Client: A tyrosine in a loop marks the site on my target, the dTTP/UTP pyrophosphatase of Exiguobacterium sibiricum.

The target sequence is: MILMITQHPLILASASPRRTELLRQIGVPHTIRPADVLEEAPYPMTADEYVMYLSRKKARAVAKPGEIVLAADTVVALDQQILEKPADQPAALEMFRLLSGRTHEVVTGVTLLQDEREETFTVTTTVRFCEIPESWMLSYAATDEPYDKAGGYGIQGKGGLFVEAIDGDYYNVVGLPINPISRRLEAFGIEPMFA

My starting minibinder, 94 residues long, is: MSEEEREIVRLMEKKYGKGISRFRRYVDFFKKKDPSLSDPERLKRKLKEVLREAGEFLQGSGEFYLLMKEDPEEAVEIFFEAYEEARRRVRRRR

Computed backbone of the complex, before any changes:
């Protein structure tokens, strides 16, 4: 009898197009099932605490028996201030002015969940912004890119113009730290595809 | 914060470290957000619930931090006992 190795379907508890794209890039098949949970800290949390809490909350809200669930939450942290998605152009501009010429952290919490097996961890990347010209801030805020991204910017898109340097995982800044996730997915019978 | 409260916090920190000060900030947060939590028994129940749900994600070091993560029930009880003991000591000096 030939033993067939099958990859179990992964449930992605996120509506983020960037996260599904990154999983597709590394050849991990998945089904998108967004979590509908209140994204609010239960008490004053640090960025790390908050994203771990939210990723677990989202994974548990989506999970069904036997399923392997991946949830992630990403914030931008400046000093002790957490920057999530801006609601509108004024909010995005305020974030850009706050981040301009400074270094901030991108922090992602990740939860992998199958039945009783739960693994939660964080990944942090340091990002340095150039001094952003006001005209660039205005032009970028007028696009549709800022409004589904923590801190109001995307490093893969036109927001990459703001980024002078990073220290850490690039894919974490995009929205999903694919290296540490892939290493842990092996224990769940899920492997990336190189071919 | 009053001078009395600052001294109470100092005494608690001396015995239990900074973890207990962070926990006191949670107490203040909940009392400000929900006035019904001025009732000590409701407050204790709320704090135990929050720590059971999310305490494992606390980032910090020290014995009180570990207690908050591993035994939320005991951490809440110890906090209130420590506060009352510190308060009594501050008042005796008056």
């Amino acid at each position: 009898m030939i033993l067939m190795i099958t990859q179990h379907p992964l449930i992605l508890a996120s509506a983020s197009p960037r996260r599904t794209e990154l999983l597709r890039q590394i050849g991990v098949p998945h089904t998108i099932r967004p979590a509908d949970v209140l994204e609010e800290a239960p008490y004053p949390m640090t960025a790390d605490e908050y994203v771990m809490y939210l990723s677990r909350k989202k994974a548990r809200a989506v999970a069904k028996p036997g399923e392997i669930v991946l949830a992630a939450d990403t914030v931008v942290a400046l000093d002790q201030q957490i920057l999530e998605k801006p609601a509108d152009q004024p909010a995005a501009l305020e974030m850009f002015r706050l981040l301009s010429g400074r270094t901030h952290e991108v922090v992602t919490g990740v939860t992998l969940l199958q039945d009783e097996r739960e693994e939660t961890f964080t990944v942090t990347t340091t990002v340095r912004f150039c001094e952003i010209p006001e005209s660039w801030m205005l032009s970028y805020a007028a696009t549709d890119e800022p409004y589904d991204k923590a801190g109001g910017y995307g490093i893969q898109g036109k927001g990459g113009l703001f980024v002078e340097a990073i220290d850490g995982d690039y894919y974490n800044v995009v929205g999903l730290p694919i290296n540490p996730i892939s290493r842990r997915l092996e224990a769940f019978g899920i492997e990336p595809m190189f071919a | 914060m009053s001078e009395e409260e600052r001294e109470i916090v100092r005494l608690m920190e001396k015995k239990y470290g900074k973890g207990i000060s962070r926990f006191r900030r949670y107490v203040d947060f909940f009392k400000k957000k929900d006035p019904s939590l001025s009732d000590p028994e409701r407050l204790k129940r709320k704090l135990k619930e929050v720590l059971r749900e999310a305490g494992e994600f606390l980032q910090g070091s020290g014995e009180f931090y570990l207690l908050m993560k591993e035994d939320p029930e005991e951490a809440v009880e110890i906090f209130f006992e420590a506060y009352e003991e510190a308060r009594r000591r501050v008042r005796r000096r008056r």

How do they meet?

Consultant: Nothing here is measured in a lab; structures and outcomes alike are computed. That tyrosine is the target's Tyr43, surrounded by the binder's Tyr26, Phe29 and Phe30 from helix 2, Val50 and Ala54 from helix 3, and Leu58 from the following loop. Nearby, binder Phe57 lies against a target helix bearing Met52, Tyr53 and Arg56. Salt bridges join binder Arg22, Lys33 and Glu56 to target Glu49, Glu40 and Arg56, respectively.

Client: What does Q59I do, in the loop after helix 3?

Consultant: Predicted affinity falls, so the start remains the working design. Binder Gln59 rests against target Glu49 and makes a backbone hydrogen bond with it, whereas the variant cannot be placed reliably. A branched, nonpolar side chain may suit this loop and its charged neighbour poorly.

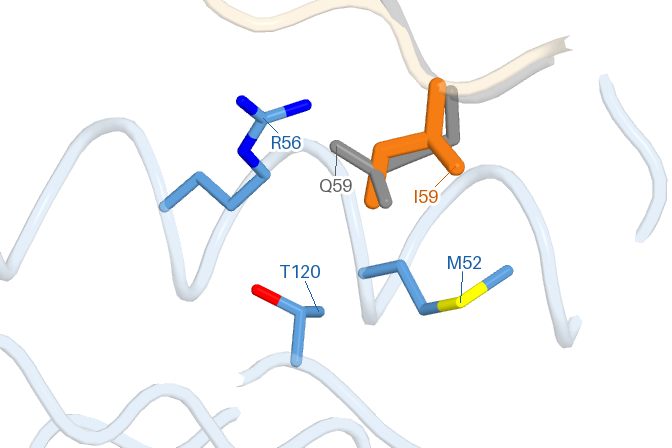
Q59I near target Met52, Arg56 and Thr120, with the old binder overlaid on the new pose, the old side chain gray, the new one orange and target residues blue. Each close-up shows one of several predicted models, with close polar atoms joined by dashes; the description keeps to bonds found in a majority of the models.

Client: And G60Q, next door?

Consultant: This variant is expected to be a stronger binder and becomes the working design. Gly60 has no steady target contact, and Gln60 only brushes target Thr46 and Glu49. Binder Phe57 gains packing against target Glu49, and binder Gln59 against target Met52, while the binder's Lys33 salt bridge and Glu53 hydrogen bonds disappear. Replacing a flexible glycine may settle the loop.

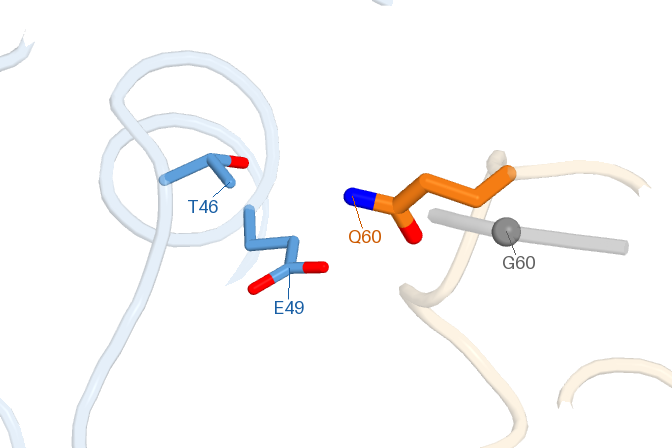
G60Q beside target Thr46 and Glu49.

Client: How about A54F+F57I, both in helix 3?

Consultant: Predicted affinity is lower, and the pair is dropped. Binder Ala54 sits against target Tyr43, and Phe57 spans target Glu49, Met52, Tyr53 and Arg56. With both changed, no dependable arrangement emerges. Crowding at 54 or losing the ring at 57 could each be responsible.

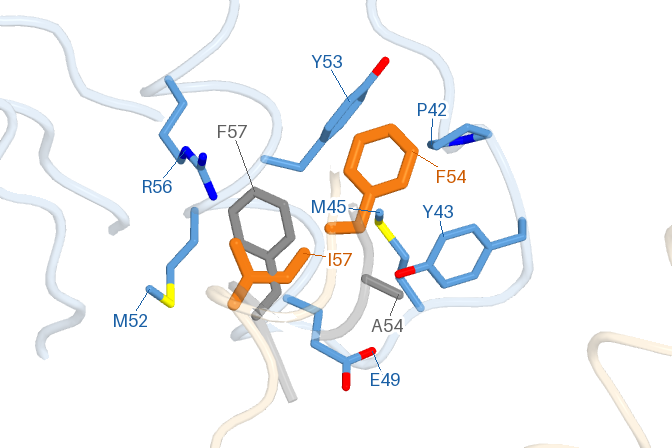
A54F+F57I among target residues including Tyr43, Glu49, Met52, Tyr53 and Arg56.

Client: What about Q59V+R89E, in the loop and helix 5?

Consultant: Predicted affinity falls sharply, so neither is kept. In the working design, Gln59 leans on target Met52 and Arg89 has no lasting target contact; the variant's position on the target is uncertain. Valine branches near the backbone as isoleucine does, which casts suspicion on Q59V, but this pair cannot separate the two changes.

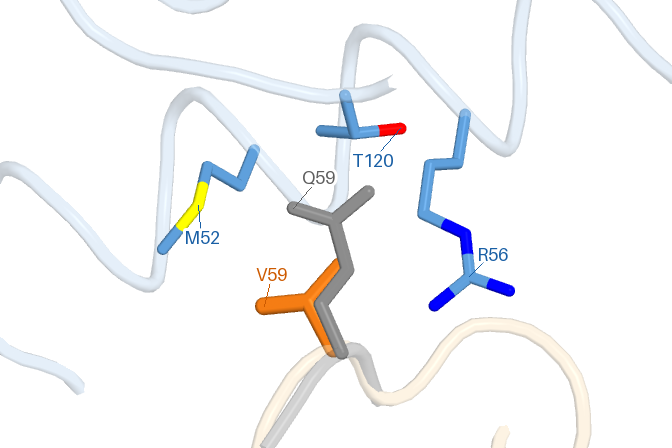
Q59V near target Met52, Arg56 and Thr120, with the old binder overlaid on the new pose.

Client: And F29W, in helix 2?

Consultant: It is expected to be a slightly weaker binder, so Phe29 stays. Phenylalanine covers target Tyr43 and Pro44, and tryptophan also reaches Pro42. Other contacts appear, including the Lys33 salt bridge to target Glu40, but binder Arg22 loses a hydrogen bond to the backbone of target Pro44. That loss may outweigh the additions.

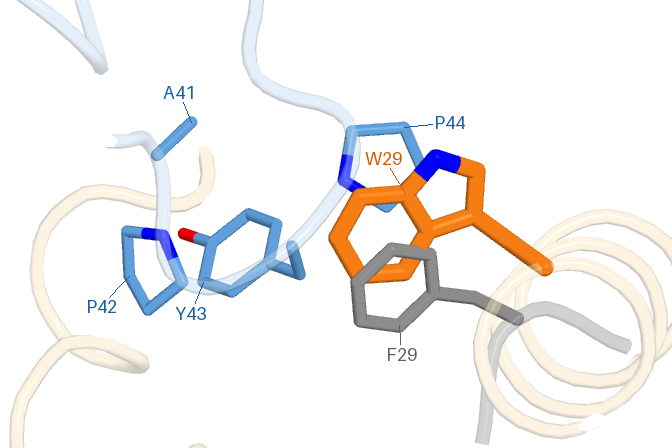
F29W with target Ala41, Pro42, Tyr43 and Pro44.

Client: What happens with R25E, a charge reversal in the same helix?

Consultant: Predicted affinity rises, and R25E joins G60Q in the working design. Both arginine and glutamate merely graze target Pro44, so the contacts don't explain the gain. One possibility is less repulsion among the binder's own nearby arginines.

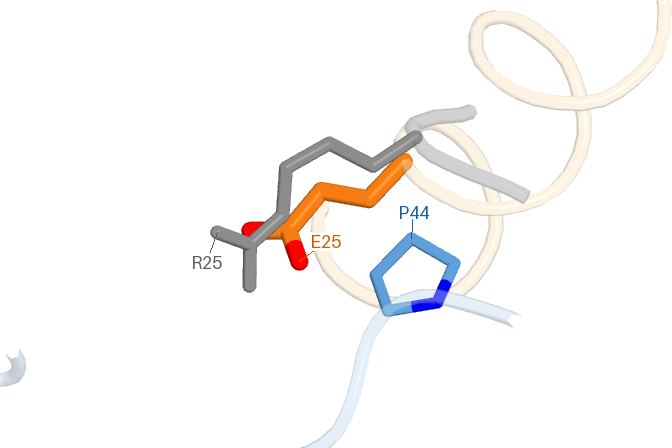
R25E beside target Pro44.

Client: And E5D, in helix 1?

Consultant: Predicted affinity is about the same, and Glu5 stays. Neither acidic side chain holds a contact with the target. Binder Gln59 loses its packing against target Met52, at no apparent cost.

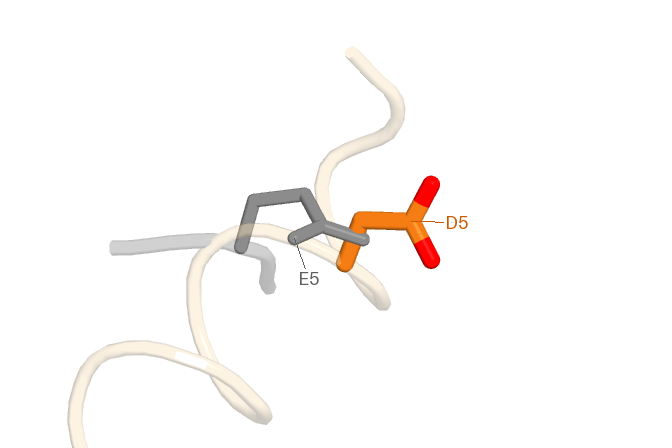
E5D, with no target residue close enough to draw.

Client: What does F57H do in helix 3?

Consultant: This variant is expected to be a far weaker binder and is set aside. Phe57 lies across target Glu49, Met52, Tyr53 and Arg56, but with histidine no trustworthy placement is found. The smaller, more polar ring probably makes a poor cover for the methionine, the tyrosine and the nonpolar stems of the charged residues.

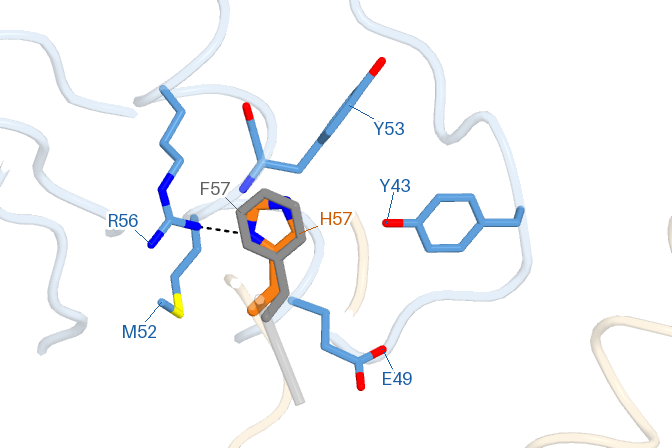
F57H with target Tyr43, Glu49, Met52, Tyr53 and Arg56.

Client: And its neighbour, with E56I?

Consultant: Predicted affinity hardly moves, so the working design keeps Glu56. Its salt bridge to target Arg56 gives way to a glancing touch from isoleucine, and binder Tyr26 comes off target Pro44. The bridge seems dispensable, as is common where water competes for the charges.

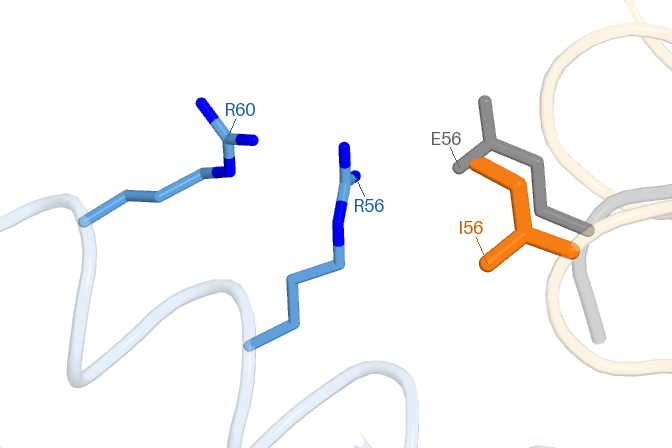
E56I near target Arg56 and Arg60.

Client: How does F30I+S38D fare, in helix 2 and the loop after it?

Consultant: Predicted affinity is probably lower, and the pair is left behind. Binder Phe30 presses against target Tyr43, while Ile30 scarcely reaches target Pro42; position 38 has no steady contact either way. The binder shifts, gaining contacts with target Glu40, Pro42 and Tyr53. However, its Arg22 loses both target Pro44 and Glu49, and its Phe57 also leaves Glu49. Removing the ring at 30 plausibly causes the shift, though neither change is tested alone.

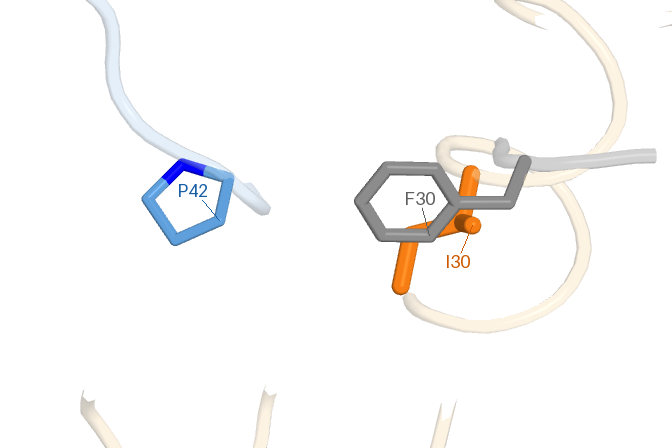
F30I near target Pro42, with the old binder overlaid on the new pose.

Client: What about Y26W, also in helix 2?

Consultant: Predicted affinity is essentially unchanged, and Tyr26 stays. Here the tyrosine rests on target Pro44, and tryptophan reaches both Pro44 and Tyr43. Contacts with target Glu40, Pro42 and Tyr53 appear elsewhere, but binder Phe29 loses Tyr43, so one ring may simply be taking over from another.

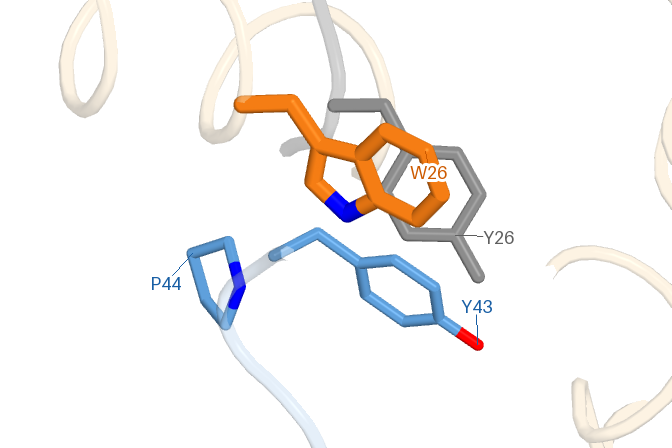
Y26W with target Tyr43 and Pro44.

Client: And F57Y+E81R, in helices 3 and 5?

Consultant: Predicted affinity is slightly higher, and both enter the working design. Tyr57 keeps phenylalanine's packing against target Glu49, Met52, Tyr53 and Arg56 and adds a hydrogen bond to Arg56. Position 81 has no steady target contact before or after. The new bond is a plausible reason, but the charge reversal could also contribute.

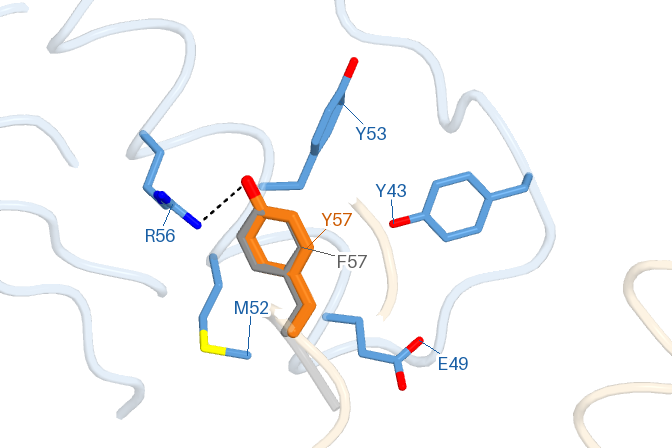
F57Y with target Tyr43, Glu49, Met52, Tyr53 and Arg56.

Client: What does E5D do in this working design?

Consultant: Again predicted affinity holds about level, and the change is not kept. Neither side chain engages the target from helix 1. Binder Ala54 gains a backbone hydrogen bond with target Tyr43, while Tyr57 loses its bond to target Arg56, a reason not to lean heavily on either bond.

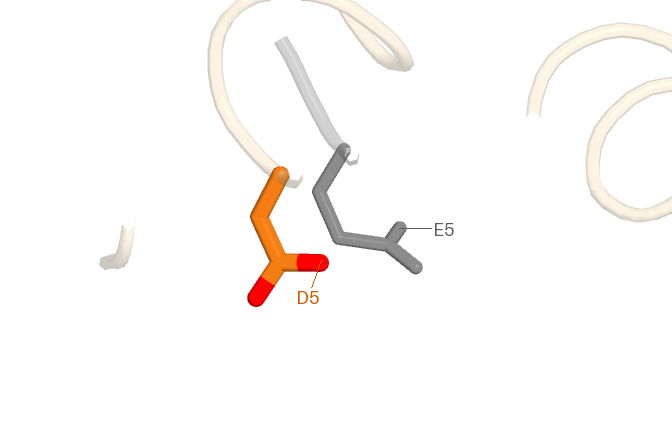
E5D, with no target residue near enough to show.

Client: And R89E alone, in helix 5?

Consultant: It is expected to bind about as strongly, so Arg89 stays. Neither residue makes a lasting target contact. This suggests that Q59V drives the sharp fall with Q59V+R89E, although the surrounding sequence now differs.

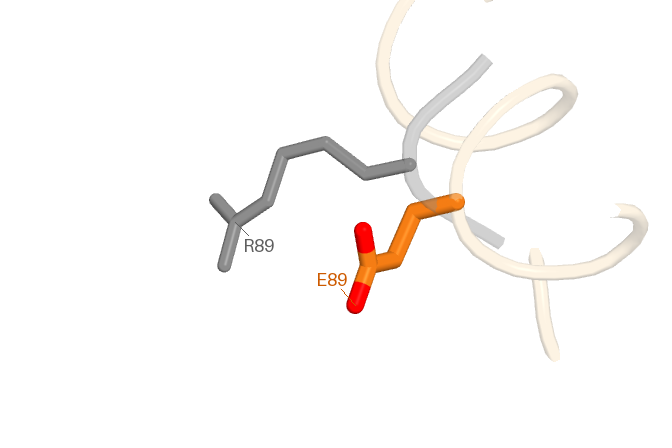
R89E, with no target residue close enough to draw.

Client: Which design comes out best overall?

Consultant: The one carrying R25E+F57Y+G60Q+E81R. Its predicted affinity is far higher than the start's, with moderate confidence in the modelled interface.

Its sequence is: MSEEEREIVRLMEKKYGKGISRFREYVDFFKKKDPSLSDPERLKRKLKEVLREAGEYLQQSGEFYLLMKEDPEEAVEIFFRAYEEARRRVRRRR

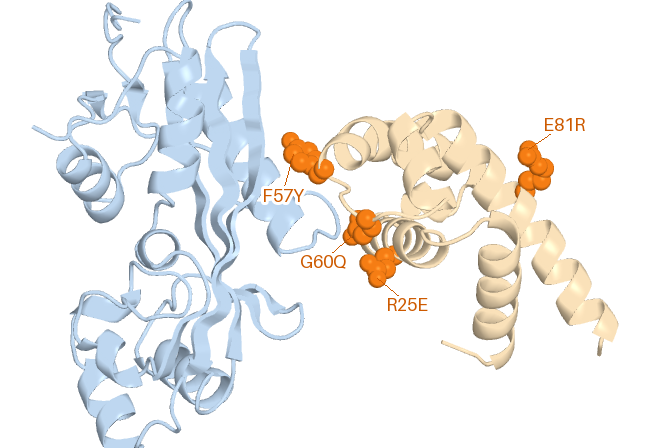
The whole final complex, with the target pale blue, the binder pale orange and side chains that differ from the start as orange spheres.

Client: So what does this target want from a binder?

Consultant: The predictions favor aromatic cover for two neighbouring patches. Target Tyr43 and Pro44 take the rings of binder Tyr26 and Phe29, with Phe30, Val50 and Ala54 also enclosing Tyr43. The target helix prefers phenylalanine or tyrosine at binder position 57. Binder Arg22 links the patches through target Pro44's backbone and Glu49, though it is never varied. In the binder's loop, glutamine is favored at both 59 and 60, and at the interface's edge glutamate is favored over arginine at 25. The salt bridge from binder Glu56 appears optional.

They argue against histidine at 57 and against isoleucine, and probably valine, at 59. Tryptophan offers nothing at 26 and costs a little at 29. Bulk at 54 and isoleucine at 30 or 57 also look risky, though that evidence comes only from paired changes.